# Side chains at the interface of a minibinder and a CN hydrolase domain

The target is a CN hydrolase domain-containing protein from Xanthomonas arboricola.

Target sequence: MKLTAAQILSTPGQIEENISKHLDVIRLAASRGADVLVFPELSLTGYEPELAQALAVQPADQRFDQFQLASDRHGMLIAVGVPTKGAKGTEISMLCFQPGQKRTSYSKCQPPVKLIQP

Starting minibinder sequence: QIEIIFDEKLSPESKKEFKKTIKFALELALSLGDDGNVELEIIVDGKIVTVKLKMSVEKFLKLLDKQ

Backbone model:
């Protein structure tokens, strides 16, 4: 498995611009044969903790359909960081896109499907 | 001992944030059932750094937590 971790320079608050930056990095990682690509927490909004509630999106936000298309196209798991609206308020989430699957959302206190055991 | 090579221009805050990203990526790999044959690649500001783990992902995660 080839696992890629990416750092990008996000423009604070500019989700659509940041999507374009993510797509550029996704193409680079795909060209190098990545199986999994992970972006930092809050990568879609920039690190704006004071504005996270105002910037929070629904996990199903249609602007992110582009990441599902990229996941399907390249056969790559893509994880991006964004504040989301949750039942108990704003969450710092990772949205995960897998080929041929519905996106999943993981908050900071709820890791991926199986936990690493101590 | 494993060292992660960062661009020296990265601020301490950026290095700390990127360490969290690497930790999440490794935890995700373990949750997907890949326990020992992971090639890590790092993309920072368009630059590519390839890291080949010489130890298990679990051991590497413990070392990251101690730094």
């Amino acid at each position: 498995m080839k696992l890629t971790a990416a750092q990008i320079l996000s423009t604070p608050g500019q989700i659509e611009e940041n999507i374009s930056k993510h797509l550029d990095v996704i193409r680079l990682a795909a060209s190098r044969g990545a199986d999994v690509l992970v972006f930092p927490e809050l990568s879609l909004t920039g690190y704006e903790p004071e504005l996270a509630q105002a910037l929070a999106v629904q996990p199903a936000d249609q602007r992110f359909d582009q990441f599902q298309l990229a996941s399907d196209r390249h056969g790559m798991l893509i994880a991006v960081g964004v504040p989301t609206k949750g039942a108990k308020g704003t969450e710092i989430s990772m949205l995960c896109f897998q080929p041929g699957q519905k996106r999943t959302s993981y908050s900071k206190c709820q890791p991926p499907v199986k936990l690493i055991q101590p | 001992q494993i060292e992660i090579i960062f661009d020296e221009k990265l601020s301490p805050e950026s290095k700390k944030e990127f360490k969290k990203t690497i930790k999440f990526a490794l935890e995700l790999a373990l949750s997907l059932g890949d326990d020992g044959n992971v090639e890590l690649e790092i993309i920072v500001d368009g630059k590519i750094v390839t890291v080949k783990l010489k130890m298990s992902v679990e051991k590497f995660l413990k070392l990251l937590d101690k730094q």

All structures and binding outcomes described here are computed predictions, not measurements.

## Helix 1 and strand 1

With F18L, the binder is predicted to grip the target better. In helix 1, F18 lies against target A5, A6 and Q7, whereas L18 touches only Q7. Its neighbours gain contacts, however: binder S14 and E17 form hydrogen bonds to target Q7, and binder T21 reaches target A5. Binder E17 also loses its proximity to the like charge of target E41. The smaller leucine probably lets the helix settle more comfortably. This variant becomes the reference, the best design so far and the basis for further mutations.

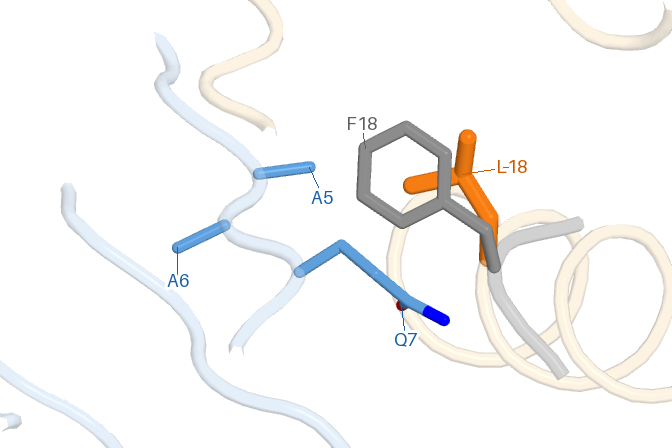
F18L beside target A5, A6 and Q7, with the old side chain in gray, the new one in orange and target residues in blue. Each close-up shows one of several predicted models, with close polar atoms joined by dashes; the text follows the consensus of the predictions, so the two can differ.

Adding A25M and I42F to the binder should make binding weaker. In helix 1, M25 extends alanine's contact with target V38 to L3, T4 and A5. In strand 1, F42 rests on target A5, which isoleucine only grazes. Yet the hydrogen bonds from binder S14 and E17 to target Q7 disappear. The added bulk may displace the helix, though neither mutation can be singled out. Both are dropped.

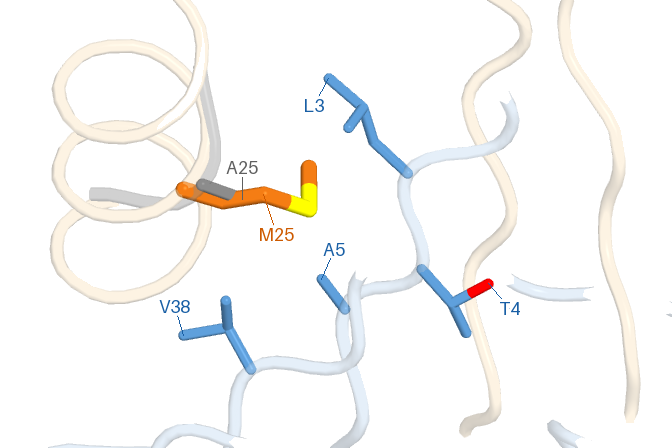
A25M with target L3, T4, A5 and V38.

The strand 1 pair E39Y and E41H seems, in the model, to hurt binding. Both positions keep their backbone hydrogen bonds to the target, and Y39 lies against target K2 as glutamate does. The clearest difference is at binder position 41, where histidine gives up the salt bridges to target K2 and R32. Losing a negative charge between these basic residues is a plausible cause, although tyrosine may contribute. The reference is retained.

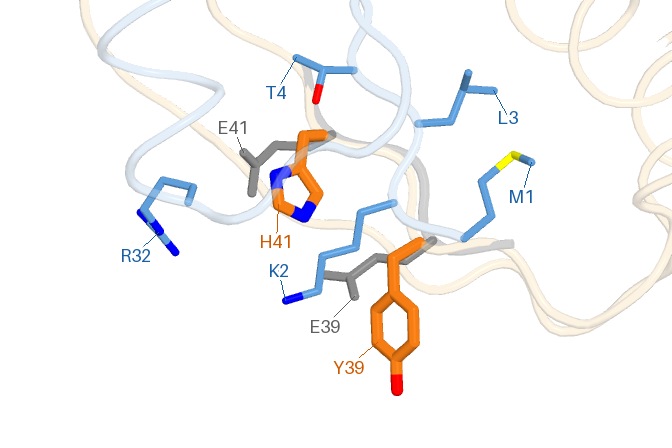
E39Y and E41H with target M1, K2, L3, T4 and R32.

Computation places V38I level with the reference. Valine and isoleucine both suit a strand, and either packs against target L3 from this position. The extra carbon finds no new partner, and a salt bridge gained between binder E39 and target K2 brings no clear advantage. Valine stays.

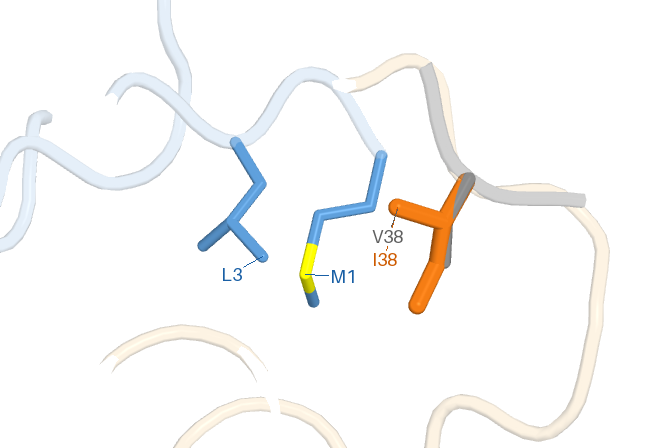
Binder V38I with target M1 and L3.

For predicted binding, L18N is strongly detrimental. Asparagine keeps leucine's contact with target Q7 and even adds a hydrogen bond to it, but binder S14 and E17 lose theirs. A nonpolar side chain here may support the surrounding polar contacts, while an amide competes with them and is costly to remove from water. L18 is kept.

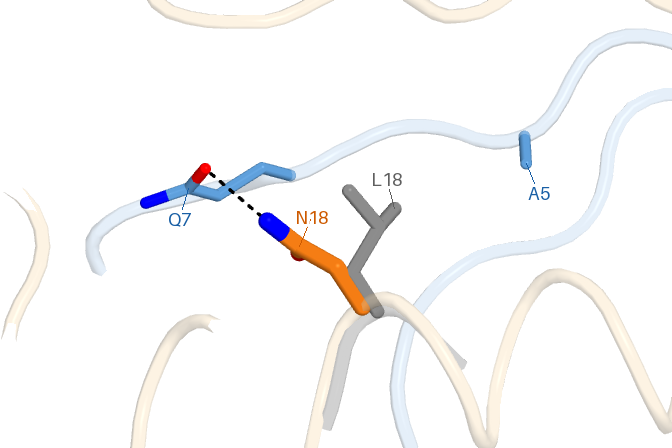
L18N with target A5 and Q7.

## Around target M1 and L3

Should the binder carry L26I and D34E, its predicted affinity will hold roughly steady. In helix 1, I26 only brushes target L3, against which leucine packs. In the loop, E34 preserves both the charge of aspartate and its contact with target M1. Elsewhere, a backbone hydrogen bond between binder N37 and target M1 is lost, while one forms between binder D45 and target Q7. These small shifts may offset each other, and neither mutation is adopted.

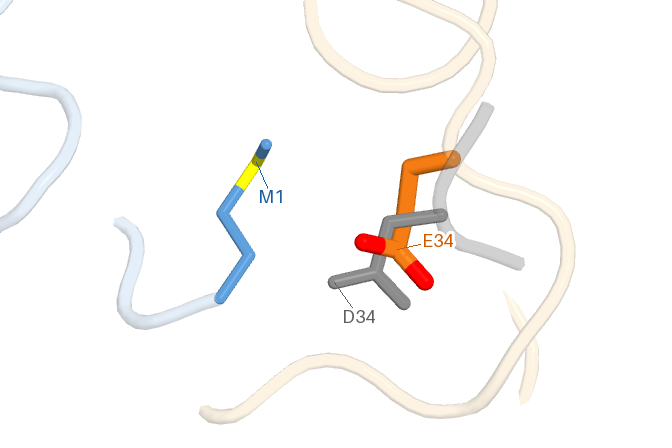
D34E with target M1.

With A25E and L40N, the binder is expected to grip the target far worse. In the reference, A25 in helix 1 touches target V38, and L40 in strand 1 touches target L3. The variant has no reliably predicted binding position, so its contacts cannot be described. Placing a charge and an amide against this hydrophobic surface probably disrupts the interface or the binder's own fold. Their separate effects are unknown, and both are discarded.

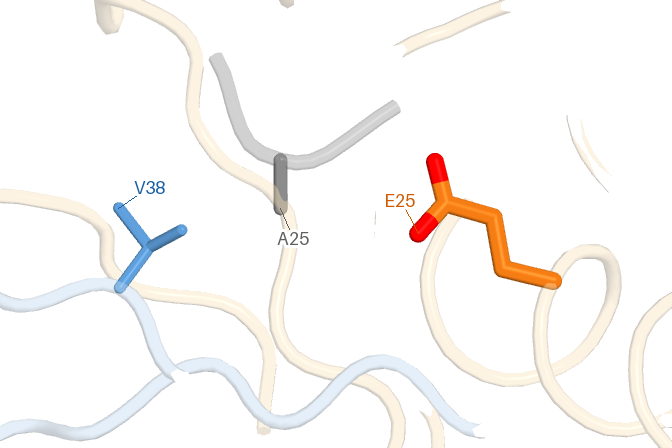
A25E with target V38, the variant being superimposed on the reference pose.

## The helix face and the flanking strands

Adding T21I should make little difference to binding. Threonine and isoleucine pack from helix 1 against the same target residues: A5, V38, F39 and P40. Contacts are gained around target A6 and Q7 and lost at M1. Both side chains branch at the beta carbon, so shape may matter more here than the hydroxyl group. T21 remains.

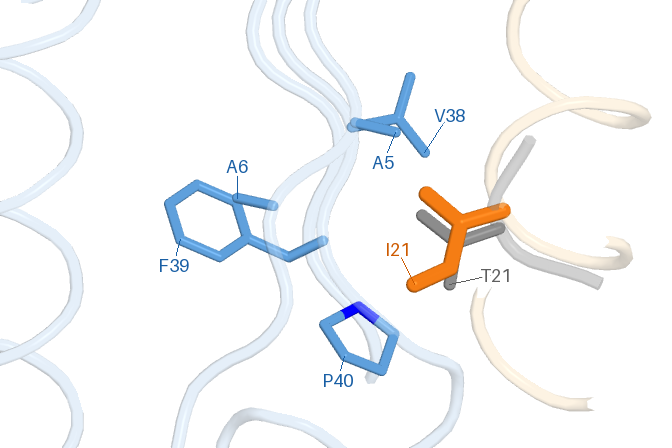
T21I with target A5, A6, V38, F39 and P40.

I48E, in strand 2, seems not to matter for predicted binding. Isoleucine lies against L28 and R32 of a target helix. Glutamate gives up the contact with L28 but stays against R32 and forms a salt bridge with it. The charge pair may simply compensate for the lost packing, and the reference is unchanged.

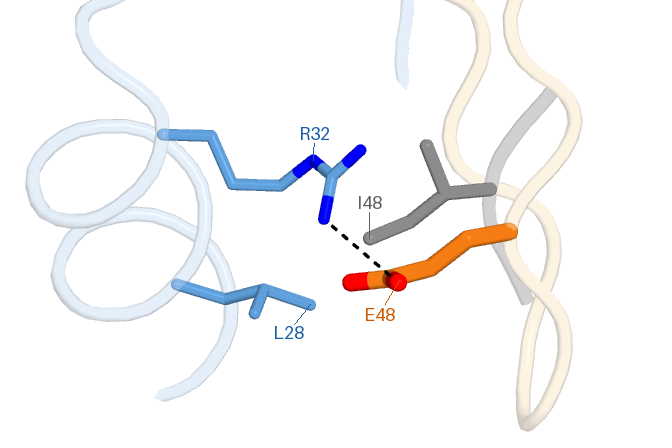
I48E with target L28 and R32.

Computation also puts I48M about level with the reference. Methionine touches target R32 and loses target L28, this time without a salt bridge. Since glutamate and methionine fare alike, the simpler inference is that neither the L28 contact nor the charge pair counts for much at this position. I48 stays.

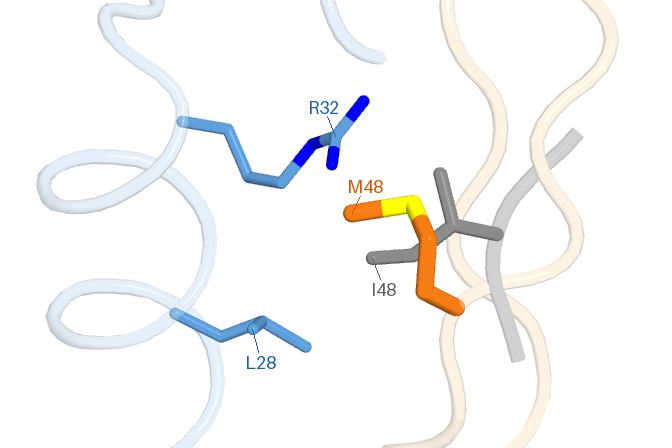
I48M with target L28 and R32.

For binding to the target, L40Y is predicted to be detrimental. Tyrosine packs from strand 1 against target L3, as leucine does. Binder L32 loses target M1, and binder D45 gains a backbone hydrogen bond to target Q7, but both shifts also occur in neutral variants. The contacts therefore leave the result unexplained, although the larger ring may fit poorly. Leucine is retained.

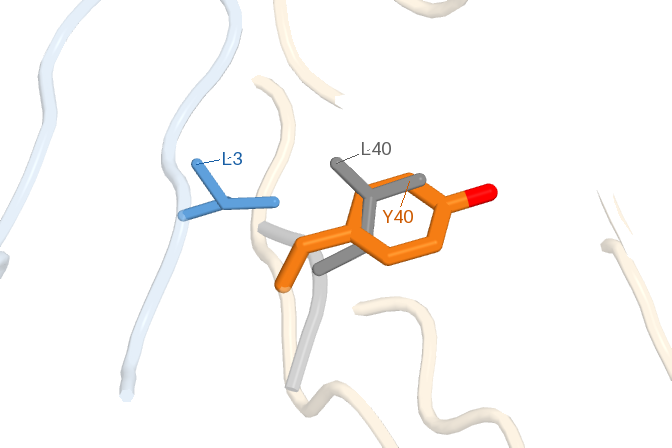
L40Y with target L3.

## The target loop and the strand edge

Should the binder carry E17Q and V49Y, its predicted affinity will rise. In helix 1, Q17 keeps glutamate's hydrogen bond to target Q7 and its contact with target P40, and adds a hydrogen bond to the backbone of target E41. A neutral amide can donate hydrogen bonds and avoids repulsion near this acidic residue. Position 49, in strand 2, makes no consistent target contact as valine or tyrosine. Glutamine offers the more visible explanation, but an indirect effect of tyrosine is possible. Both mutations enter the reference.

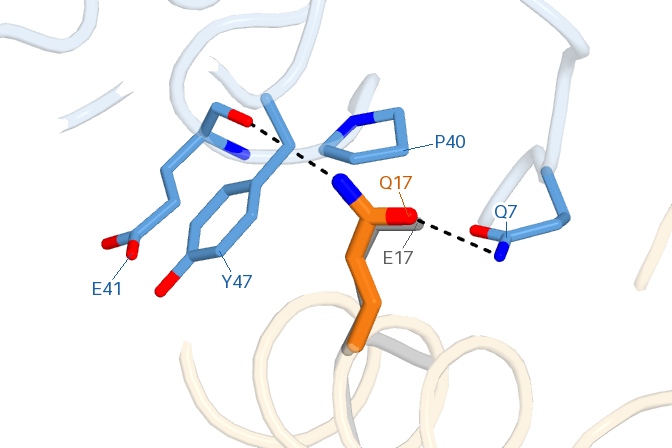
E17Q with target Q7, P40, E41 and Y47.

With E41D and I42M in strand 1, the binder is predicted to grip the target worse. D41 retains the salt bridges to target K2 and R32, but the shorter side chain packs against target T4 in place of R32. M42, like isoleucine, hardly reaches target A5. Along helix 1, binder Q17 loses its bond to the backbone of target E41, T21 loses target P40, and A25 loses target L3. Preserving the charge evidently does not suffice in this pair, perhaps because the helix shifts. Neither mutation is kept.

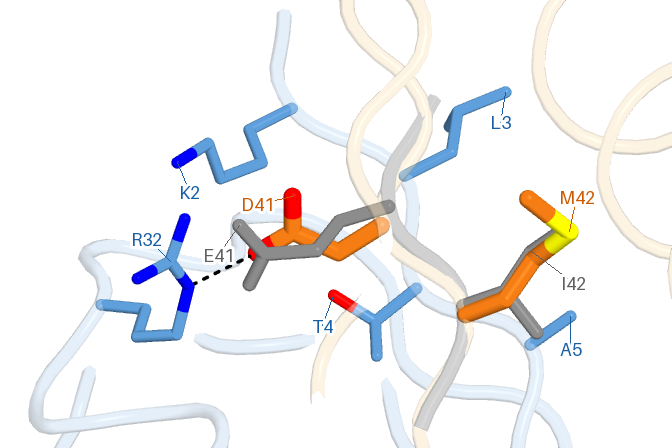
Binder E41D and I42M with target K2, L3, T4, A5 and R32.

## The binder loops and the region around target M1

Adding D34Y and D45S, both in loops, should make binding tighter. Y34 packs against target M1 as aspartate does, but an aromatic ring is a more natural partner for methionine. Binder V38 also gains contact with M1, while binder L32 loses it. S45, like aspartate, only skims target Q7. Better packing around M1 or the removal of two negative charges could account for the gain, and the credit cannot be divided. This variant becomes the reference.

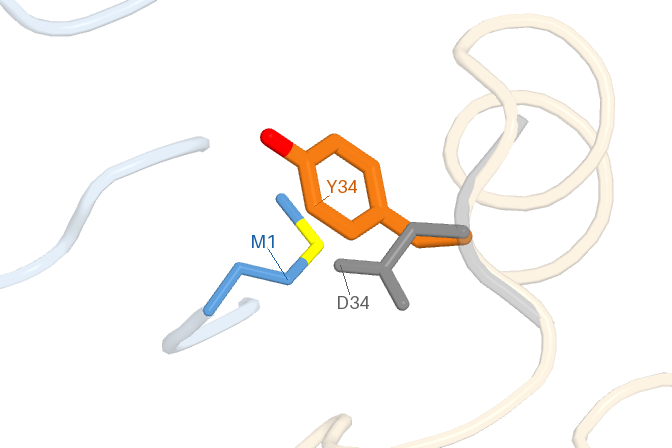
D34Y with target M1.

The pair S14D and E39S seems to have little effect on predicted binding. In helix 1, D14 preserves the backbone hydrogen bond to target Q7. In strand 1, S39 preserves those to target M1 and L3. These bonds use the main chain, which probably explains why different side chains are tolerated. The reference stands.

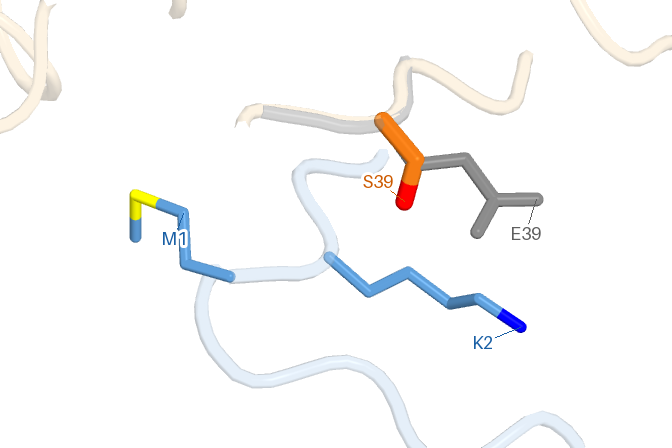
E39S with target M1 and K2.

Computation places S56T below the reference. Neither serine nor threonine makes a lasting target contact from this loop, yet binder V38 loses its contact with target M1. The extra methyl group may alter the binder's own conformation, but the contacts give no direct explanation. S56 stays.

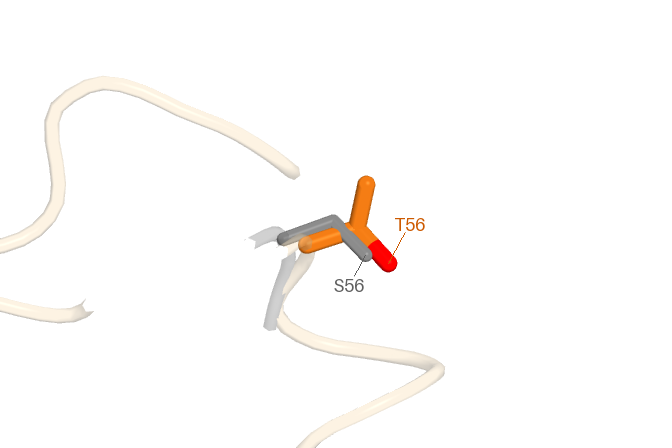
S56T, with no target residue close enough to be drawn.

For predicted binding, the combination of L26M and S45G is detrimental. M26 packs from helix 1 against target L3 as leucine does, and G45 remains at the fringe of target Q7. Binder V38 again loses target M1. Both replacements are more flexible and could loosen the binder, although the contacts do not establish this. Both are dropped.

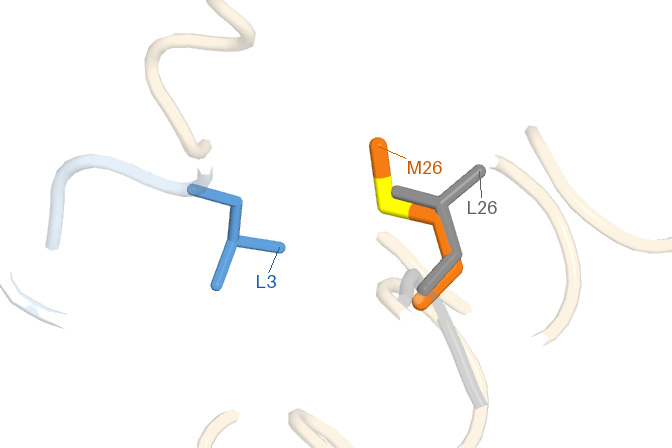
L26M with target L3.

Should the current reference carry V38I, its predicted affinity will fall. Isoleucine touches target M1 and L3 just as valine does, and binder E41 gains contact with target T4, so no lost contact explains the decline. The same mutation is neutral in the earlier background. With Y34 and V38 now both against M1, there may be less room for an extra carbon. Valine is retained.

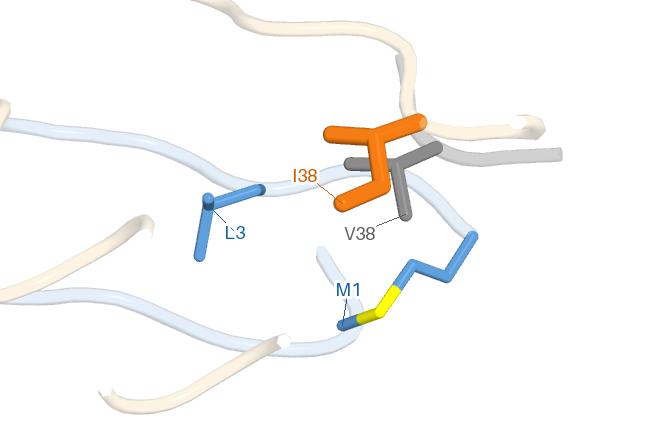
Binder V38I with target M1 and L3.

## What the target asks of a binder

The best design overall carries E17Q, F18L, D34Y, D45S and V49Y. It is predicted to bind far better than the starting design, with a confidently modelled interface.

Final sequence: QIEIIFDEKLSPESKKQLKKTIKFALELALSLGYDGNVELEIIVSGKIYTVKLKMSVEKFLKLLDKQ

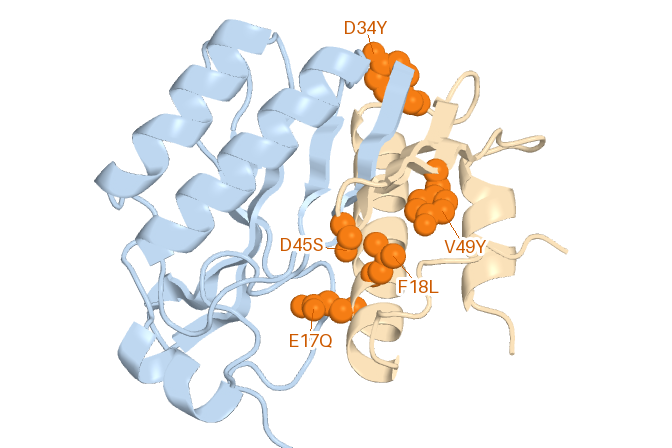
The final complex, with the target in pale blue, the binder in pale orange and side chains that differ from the start as orange spheres.

The predictions favor a binder that pairs its backbone with target M1, L3, A5 and Q7, here through binder N37, E39, E41 and I43. Along this strand, they favor a glutamate at binder position 41 between target K2 and R32, and moderately sized aliphatic residues at 38 and 40 against target L3. Binder I43 packs against target T4, A6, L28 and A29, but its side chain is never varied.

In helix 1, the predictions favor leucine at 18 beside target Q7, a beta-branched residue at 21 and a small alanine at 25. Binder F24 and L28, also never varied, cover a largely hydrophobic patch formed by target V38, L77, M94 and Y106. Glutamine at binder position 17 near the target's acidic loop and tyrosine at 34 against target M1 belong to favored pairs, with Y49 and S45 respectively. Binder positions 14, 39 and 48 appear more tolerant.

The changes to avoid, by these predictions, are asparagine at binder position 18, polar replacements at 25 and 40 together, extra bulk at 40 or at 25 and 42 together, and pairs that neutralize or shorten binder E41. Even conservative changes at 38 and 56 can lower predicted affinity, and an added contact or hydrogen bond is no guarantee of a gain.